Client: The target is a DUF3791 domain-containing protein from Bacteroidales. What is its site like?

Consultant: It spans helices and loops, mixing hydrophobic side chains with polar and charged ones.

Client: The target sequence is MKITKRQLDFIINSDVEELVSMLQKKCQMPLAAAFDHVYNSKTYQSLLNVRTGLYLQSPEYIYPYLKEELKQLDAIGL

The starting nanobody, numbered sequentially along its chain, is QVQLVESGGGLVQPGGSLRLSCAASGSGYIPYRSGWYRQAPGKQRELVAHISILGSINYADSVKGRFTISRDNAKNTVYLQMNSLKPEDTAVYYCNEKSVPSDDGSLYYGGPYSSWGQGTQVTVSS

Here is the predicted structure of the unmutated complex.
Amino acid sequence: MKITKRQLDFIINSDVEELVSMLQKKCQMPLAAAFDHVYNSKTYQSLLNVRTGLYLQSPEYIYPYLKEELKQLDAIGL
Amino acid sequence: QVQLVESGGGLVQPGGSLRLSCAASGSGYIPYRSGWYRQAPGKQRELVAHISILGSINYADSVKGRFTISRDNAKNTVYLQMNSLKPEDTAVYYCNEKSVPSDDGSLYYGGPYSSWGQGTQVTVSS
Repeated sequence: MKITKRQLDFIINSDVEELVSMLQKKCQMPLAAAFDHVYNSKTYQSLLNVRTGLYLQSPEYIYPYLKEELKQLDAIGL
Repeated sequence: QVQLVESGGGLVQPGGSLRLSCAASGSGYIPYRSGWYRQAPGKQRELVAHISILGSINYADSVKGRFTISRDNAKNTVYLQMNSLKPEDTAVYYCNEKSVPSDDGSLYYGGPYSSWGQGTQVTVSS
């Protein structure tokens, strides 16, 4: 089944909300910072790219990608 | 609105098998991700398996090779076949479905919806 642009937007927005919630819960990140991190992440760009299929995965599958980006930022002092 | 009805839980000996079913009803929405979660006493709920509308499947490491998730689109039902059950599989199992409004000319508005079943107990004990 093909996913329309409207449906894709709904799915990705839900993915973002789930990931923000995980950042708040697991990293105790404030809401605004969590949204900022997700929207500026390479993981978000992969969600937008339908050929990756990442947008259909569970938050448990996606979140490790975000966590790895946080670890890399911490490693360079950001 | 989507309603989920679970069945298939029970008491089984170690090494045994159970098949969980999650039947979905409702209209105006298309499921894009269906899955099974479980929660043991005193533990956090964890993902067991999920299946997407495009057929991609993922399992928790603790169940790989023993559990199989499948979907019958004609029946709007998701299954979890659990083989080689262990005492550590004892938990309440919940099905979850994420859905989007259908694009069939419907005027439904809003973001994706998350629906949960009532939970079904699986107990693995000698």

Consultant: Every structure and outcome here comes from computation, not measurement.

Client: Round 1 makes I53M in CDR2 and Y109W in CDR3. I53 rests on target M1 and L56; Y109 has no stable contact. True or false: these swaps would favor binding over the start.

Consultant: True, as predicted, and this becomes the parent, the design we build on. M53 meets target I3 and L56, and W109 grazes target F10. Binder D103 gains contact with target Q7, and binder S106's backbone hydrogen-bonds to target R6. Flexible methionine may fit better, but neither swap is isolated.

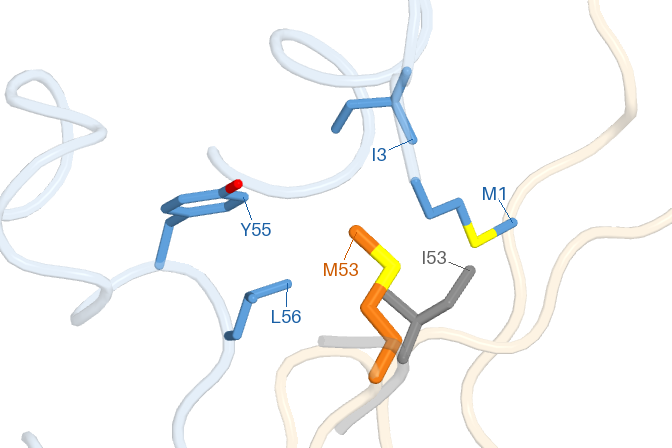
I53M beside target M1, I3 and L56, with the old side chain gray, the new orange and target residues blue. Only one of the repeated predictions is pictured each time, with dashes for its possible hydrogen bonds; the text goes by what most predictions agree on, which may be fewer bonds.

Client: Round 2 makes Y29F and Y32F in CDR1, plus M53L. Y29 has no regular partner, Y32 touches target I11 and L56, and M53 touches target I3 and L56. How would the binder fare?

Consultant: Likely worse than the parent. Its placement is uncertain, so contacts cannot explain why.

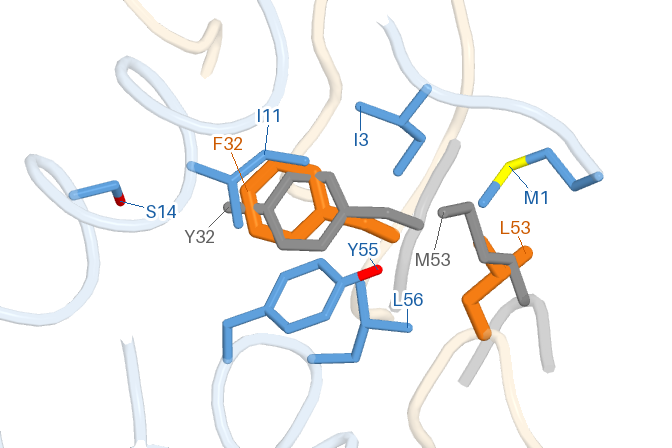
M53L and Y32F near target M1, I3, I11 and L56.

Client: Round 3 pairs R33P in CDR1 with S52G in CDR2. R33 salt-bridges target E18, hydrogen-bonds to target Q57's backbone and touches target S58; S52 lies against target L56. Does affinity improve?

Consultant: No, predicted affinity is far poorer, with no reliable pose. Losing the charge pair or disturbing the backbone may contribute.

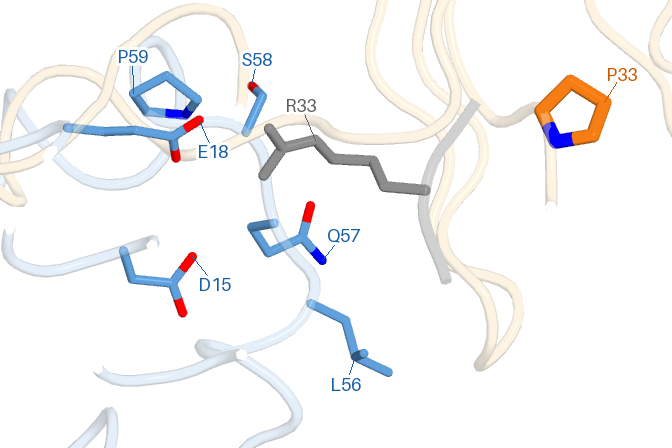
R33P overlaid on the parent's pose, near target E18, Q57 and S58.

Client: Round 4 makes Y32P and R33N, replacing the ring on target I11 and L56 and the bridge to target E18. True or false: this would favor binding.

Consultant: False; it is predicted to disfavor binding strongly. No trustworthy arrangement emerges, perhaps because two neighboring contact residues change together.

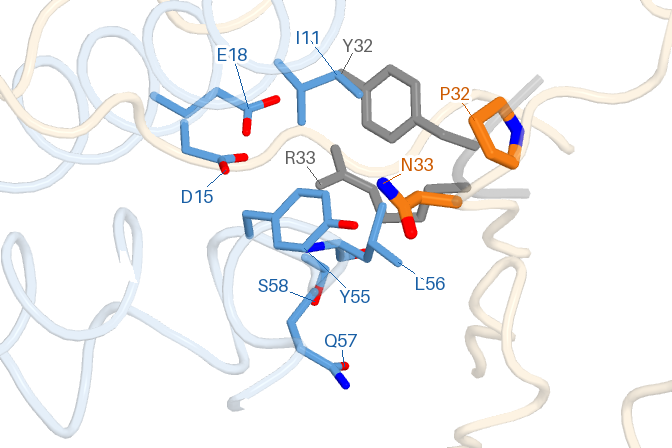
Y32P and R33N overlaid on the parent's pose, near target I11, E18 and L56.

Client: Round 5 combines S52G with S102T in CDR3. S52 touches target L56, and S102 brushes target Q7. How would that compare?

Consultant: Likely worse than the parent, with an unsettled pose. Glycine may loosen CDR2, though either swap could be responsible.

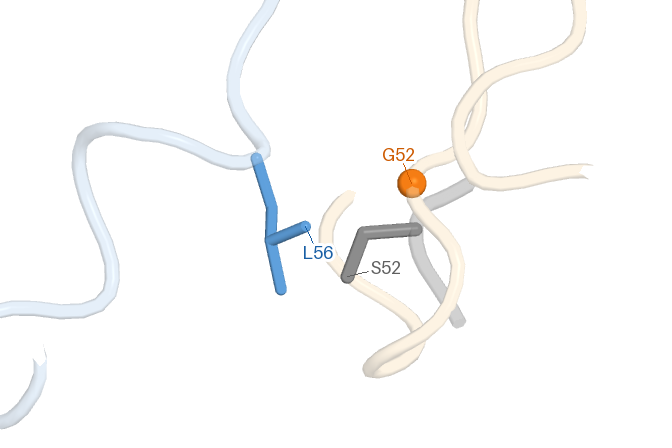
S52G beside target L56.

Client: Round 6 makes G110Y in CDR3, where glycine skims target F10. Does it give better affinity?

Consultant: No, predicted affinity is about equal, so the parent stays. Tyrosine finds no lasting partner, which may explain the tie.

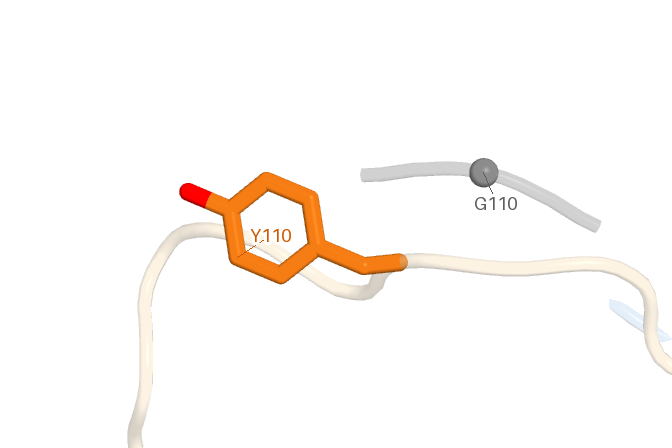
G110Y with the parent overlaid on the new pose and no target residue close enough to draw.

Client: Round 7 makes L54D in CDR2, where leucine leans on target L56. True or false: this would favor binding.

Consultant: True in the prediction, making this the new parent. D54 still touches target L56, and binder S52 gains a hydrogen bond to that residue's backbone. A smaller, polar side chain may let the loop settle more favorably.

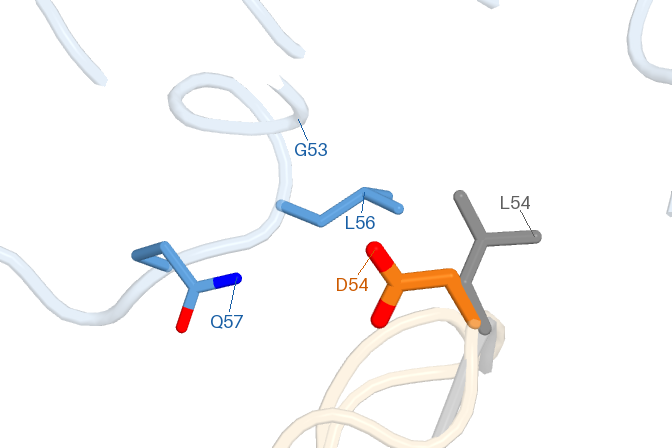
L54D near target G53, L56 and Q57.

Client: Round 8 makes R33S alone, replacing the arginine contacting target E18, Q57 and S58. How would the binder fare?

Consultant: Likely far worse than the parent, with no dependable placement. This parent seems to need arginine's reach or charge.

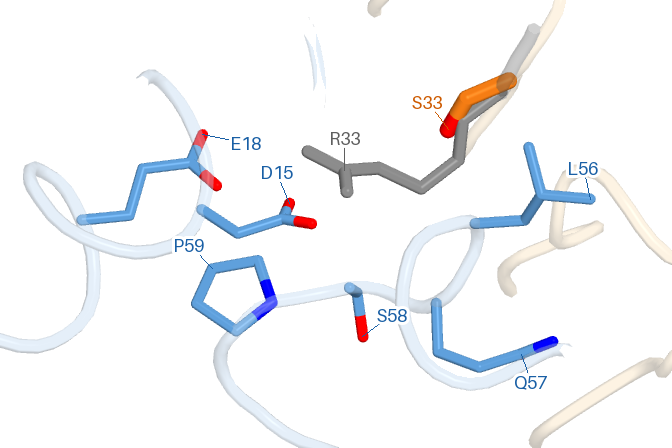
R33S overlaid on the parent's pose, near target E18, Q57 and S58.

Client: Round 9 makes S52N. The serine touches target L56 and bonds to its backbone. Does affinity improve?

Consultant: No, predicted affinity is poorer. N52 keeps touching target L56 but bonds to target Q57 instead. Binder D104 gains target T4 and R6, while binder V100 and D103 lose packing against target F10 and T4, respectively. The bulkier side chain may shift the whole binder.

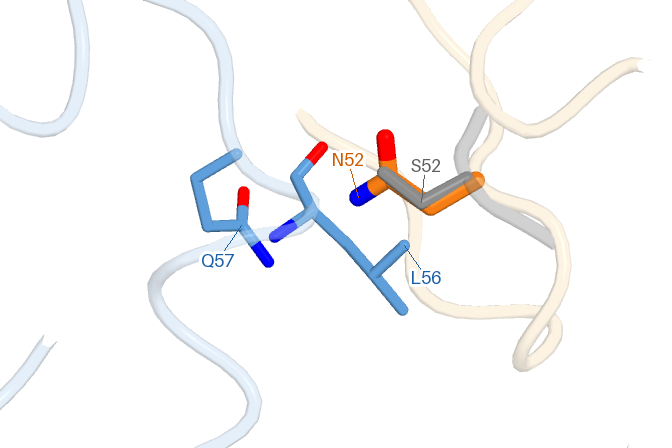
S52N beside target L56 and Q57.

Client: Round 10 makes Y32L, S52G and, in CDR3, P101L. Y32 touches target I11 and, like S52, target L56. P101 rests on target F10, its backbone bonding to target Q7. True or false: these would favor binding.

Consultant: False; predicted binding is far worse, and the pose is unresolved. Contacts in all three loops are at stake, so no single swap takes the blame.

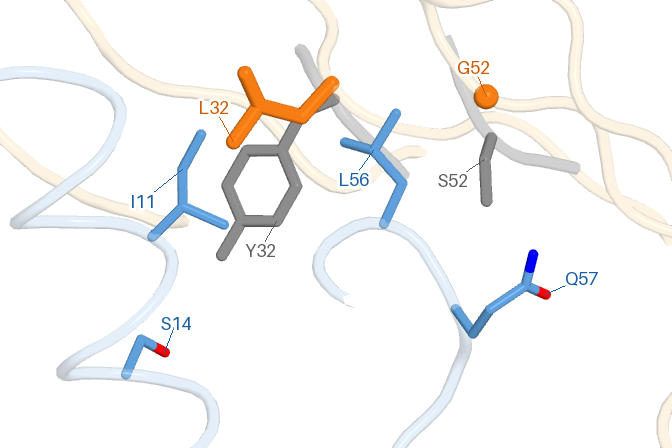
Y32L and S52G near target I11, L56 and Q57.

Client: Round 11 combines R33S with L107Q and P112N in CDR3. R33 bridges to target E18, L107 has no consistent contact, and P112 sits against target F10 and S14. How would that fare?

Consultant: Likely better than the parent, so all three carry forward. S33 just grazes target L56, while Q107 and N112 make no stable contact. Binder framework Y37 now hydrogen-bonds to target E60, and binder H50 meets target Q57, though binder H50, S52 and K98 lose hydrogen bonds. Since R33S alone is far worse on the same parent, one or both companions evidently change its effect, perhaps by letting the binder reseat.

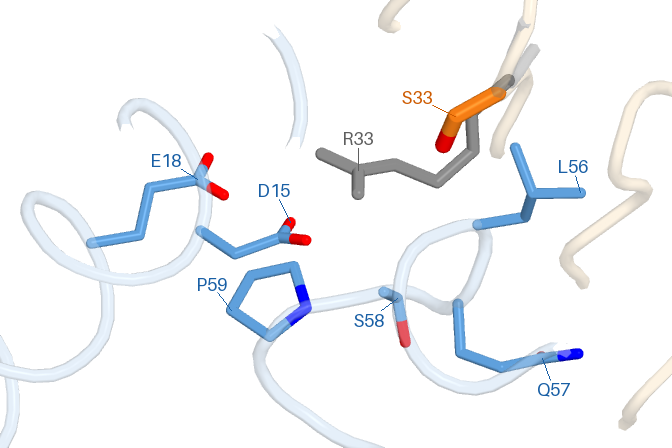
R33S near target E18, L56 and Q57.

Client: Round 12 makes M53L, D54G and S56G in CDR2. M53 covers target M1, I3 and L56, D54 touches target L56, and S56 hydrogen-bonds to target Q57. Is affinity better?

Consultant: No, it is predicted to be poorer. L53 keeps only target M1, G54 hardly reaches target L56, and G56 loses the bond. Thinner contact across the loop is the likely cause.

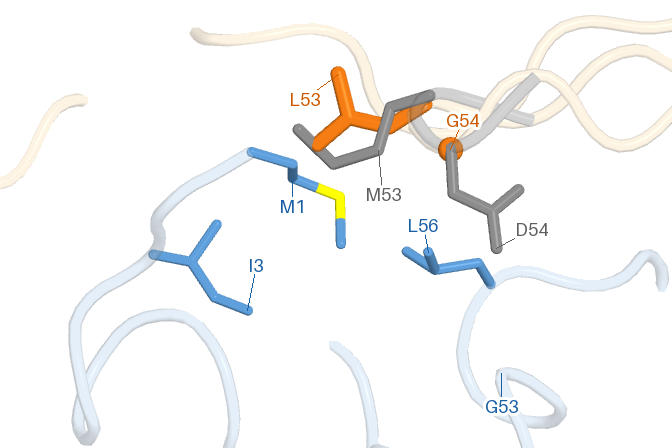
M53L and D54G near target M1, I3 and L56.

Client: Round 13 makes D54L and N58K in CDR2. D54 touches target L56; N58 bonds to target Q57 and lies against target Y61. True or false: this would favor binding.

Consultant: False; modelled binding is much worse, without a credible pose. D54L undoes an earlier gain, and lysine may be too long to replace asparagine's bond.

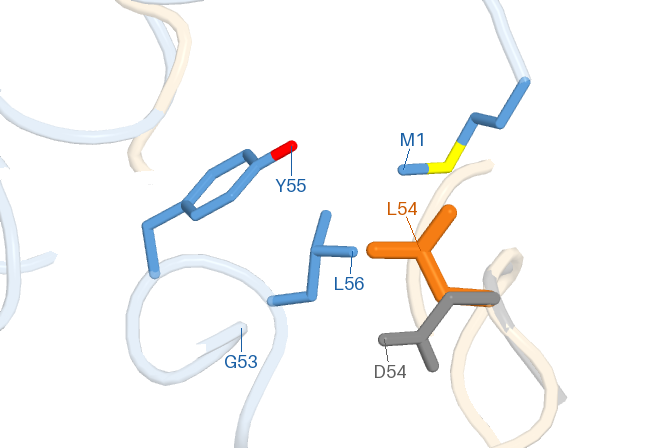
D54L overlaid on the parent's pose, near target G53 and L56.

Client: Round 14 makes Y32G, S56H and, in CDR3, V100I. Y32 touches target I11 and L56, S56 bonds to target Q7's distant neighbor in the site, Q57, and V100 nestles against target Q7, F10 and I11. How would it compare?

Consultant: Likely far worse than the parent, with no clear placement. Removing the aromatic ring is a plausible cause, but it is not isolated.

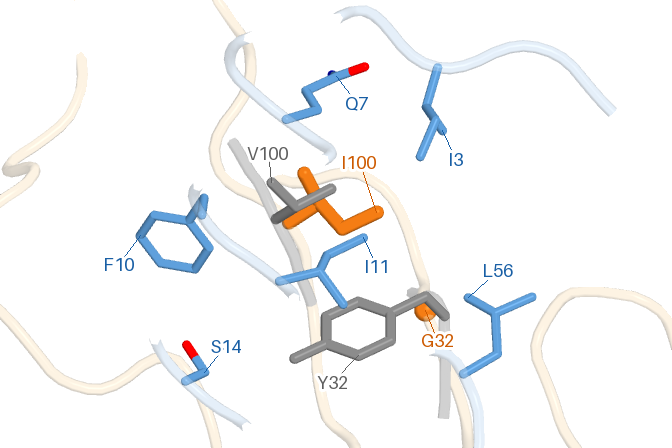
V100I and Y32G overlaid on the parent's pose, near target F10, I11 and L56.

Client: Round 15 makes S34M in CDR1, where serine has no sustained target contact. Does affinity improve?

Consultant: No, expected affinity is about equal, and the parent stays. M34 also finds no partner, probably why little changes, although binder M53 loses target I3.

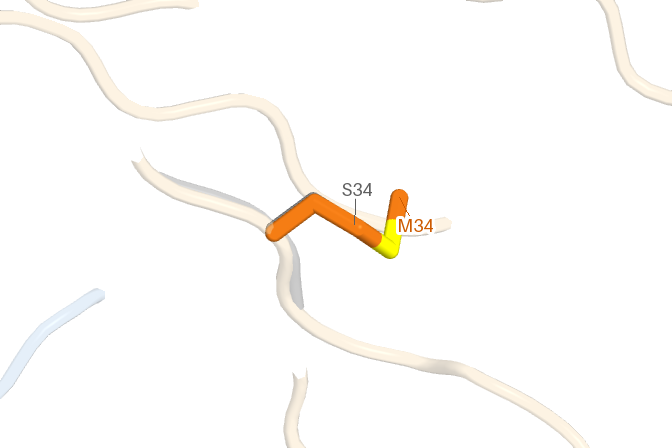
S34M, with no target residue close enough to draw.

Client: Round 16 makes S99N in CDR3, where serine brushes target F10. True or false: this would favor binding.

Consultant: False; predicted binding is essentially unaffected, so the swap is dropped. N99 brushes target F10 too, apparently adding nothing.

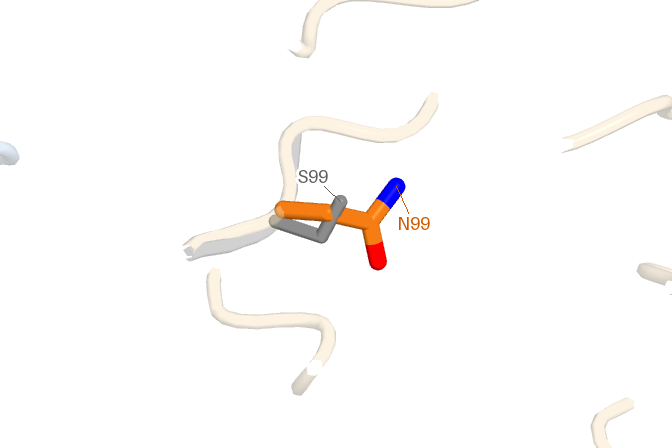
S99N, with no target residue near enough to show.

Client: Which design is best overall?

Consultant: The round 11 design, carrying R33S, I53M, L54D, L107Q, Y109W and P112N. It is predicted to bind far better than the start, with a confidently modelled interface.

Its sequence is QVQLVESGGGLVQPGGSLRLSCAASGSGYIPYSSGWYRQAPGKQRELVAHISMDGSINYADSVKGRFTISRDNAKNTVYLQMNSLKPEDTAVYYCNEKSVPSDDGSQYWGGNYSSWGQGTQVTVSS

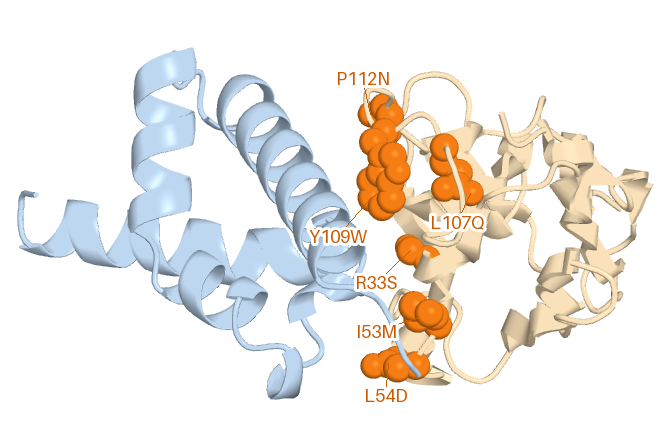
The final complex, with the target pale blue, the binder pale orange and side chains differing from the start as orange spheres.

Client: What does this target want from a binder?

Consultant: The predictions favor hydrophobic cover: binder Y32 on target I11 and L56, flexible M53 on target M1, I3 and L56, and binder V100, P101, W109 and Y113 around target F10. Beside target L56, they prefer serine over asparagine at binder position 52 and aspartate over leucine at 54.

Polar partners complete the modelled interface: binder S56 and N58 for target Q57, binder Y37 for target E60, binder D103 for target T4, and positively charged binder K98 for target E18.

The predictions discourage replacing binder Y32 or putting glycine at CDR2's contact positions, though that evidence comes from combined swaps. They favor giving up binder R33 only in the company of L107Q and P112N, and show no gain from enlarging the peripheral binder residues 34, 99 and 110.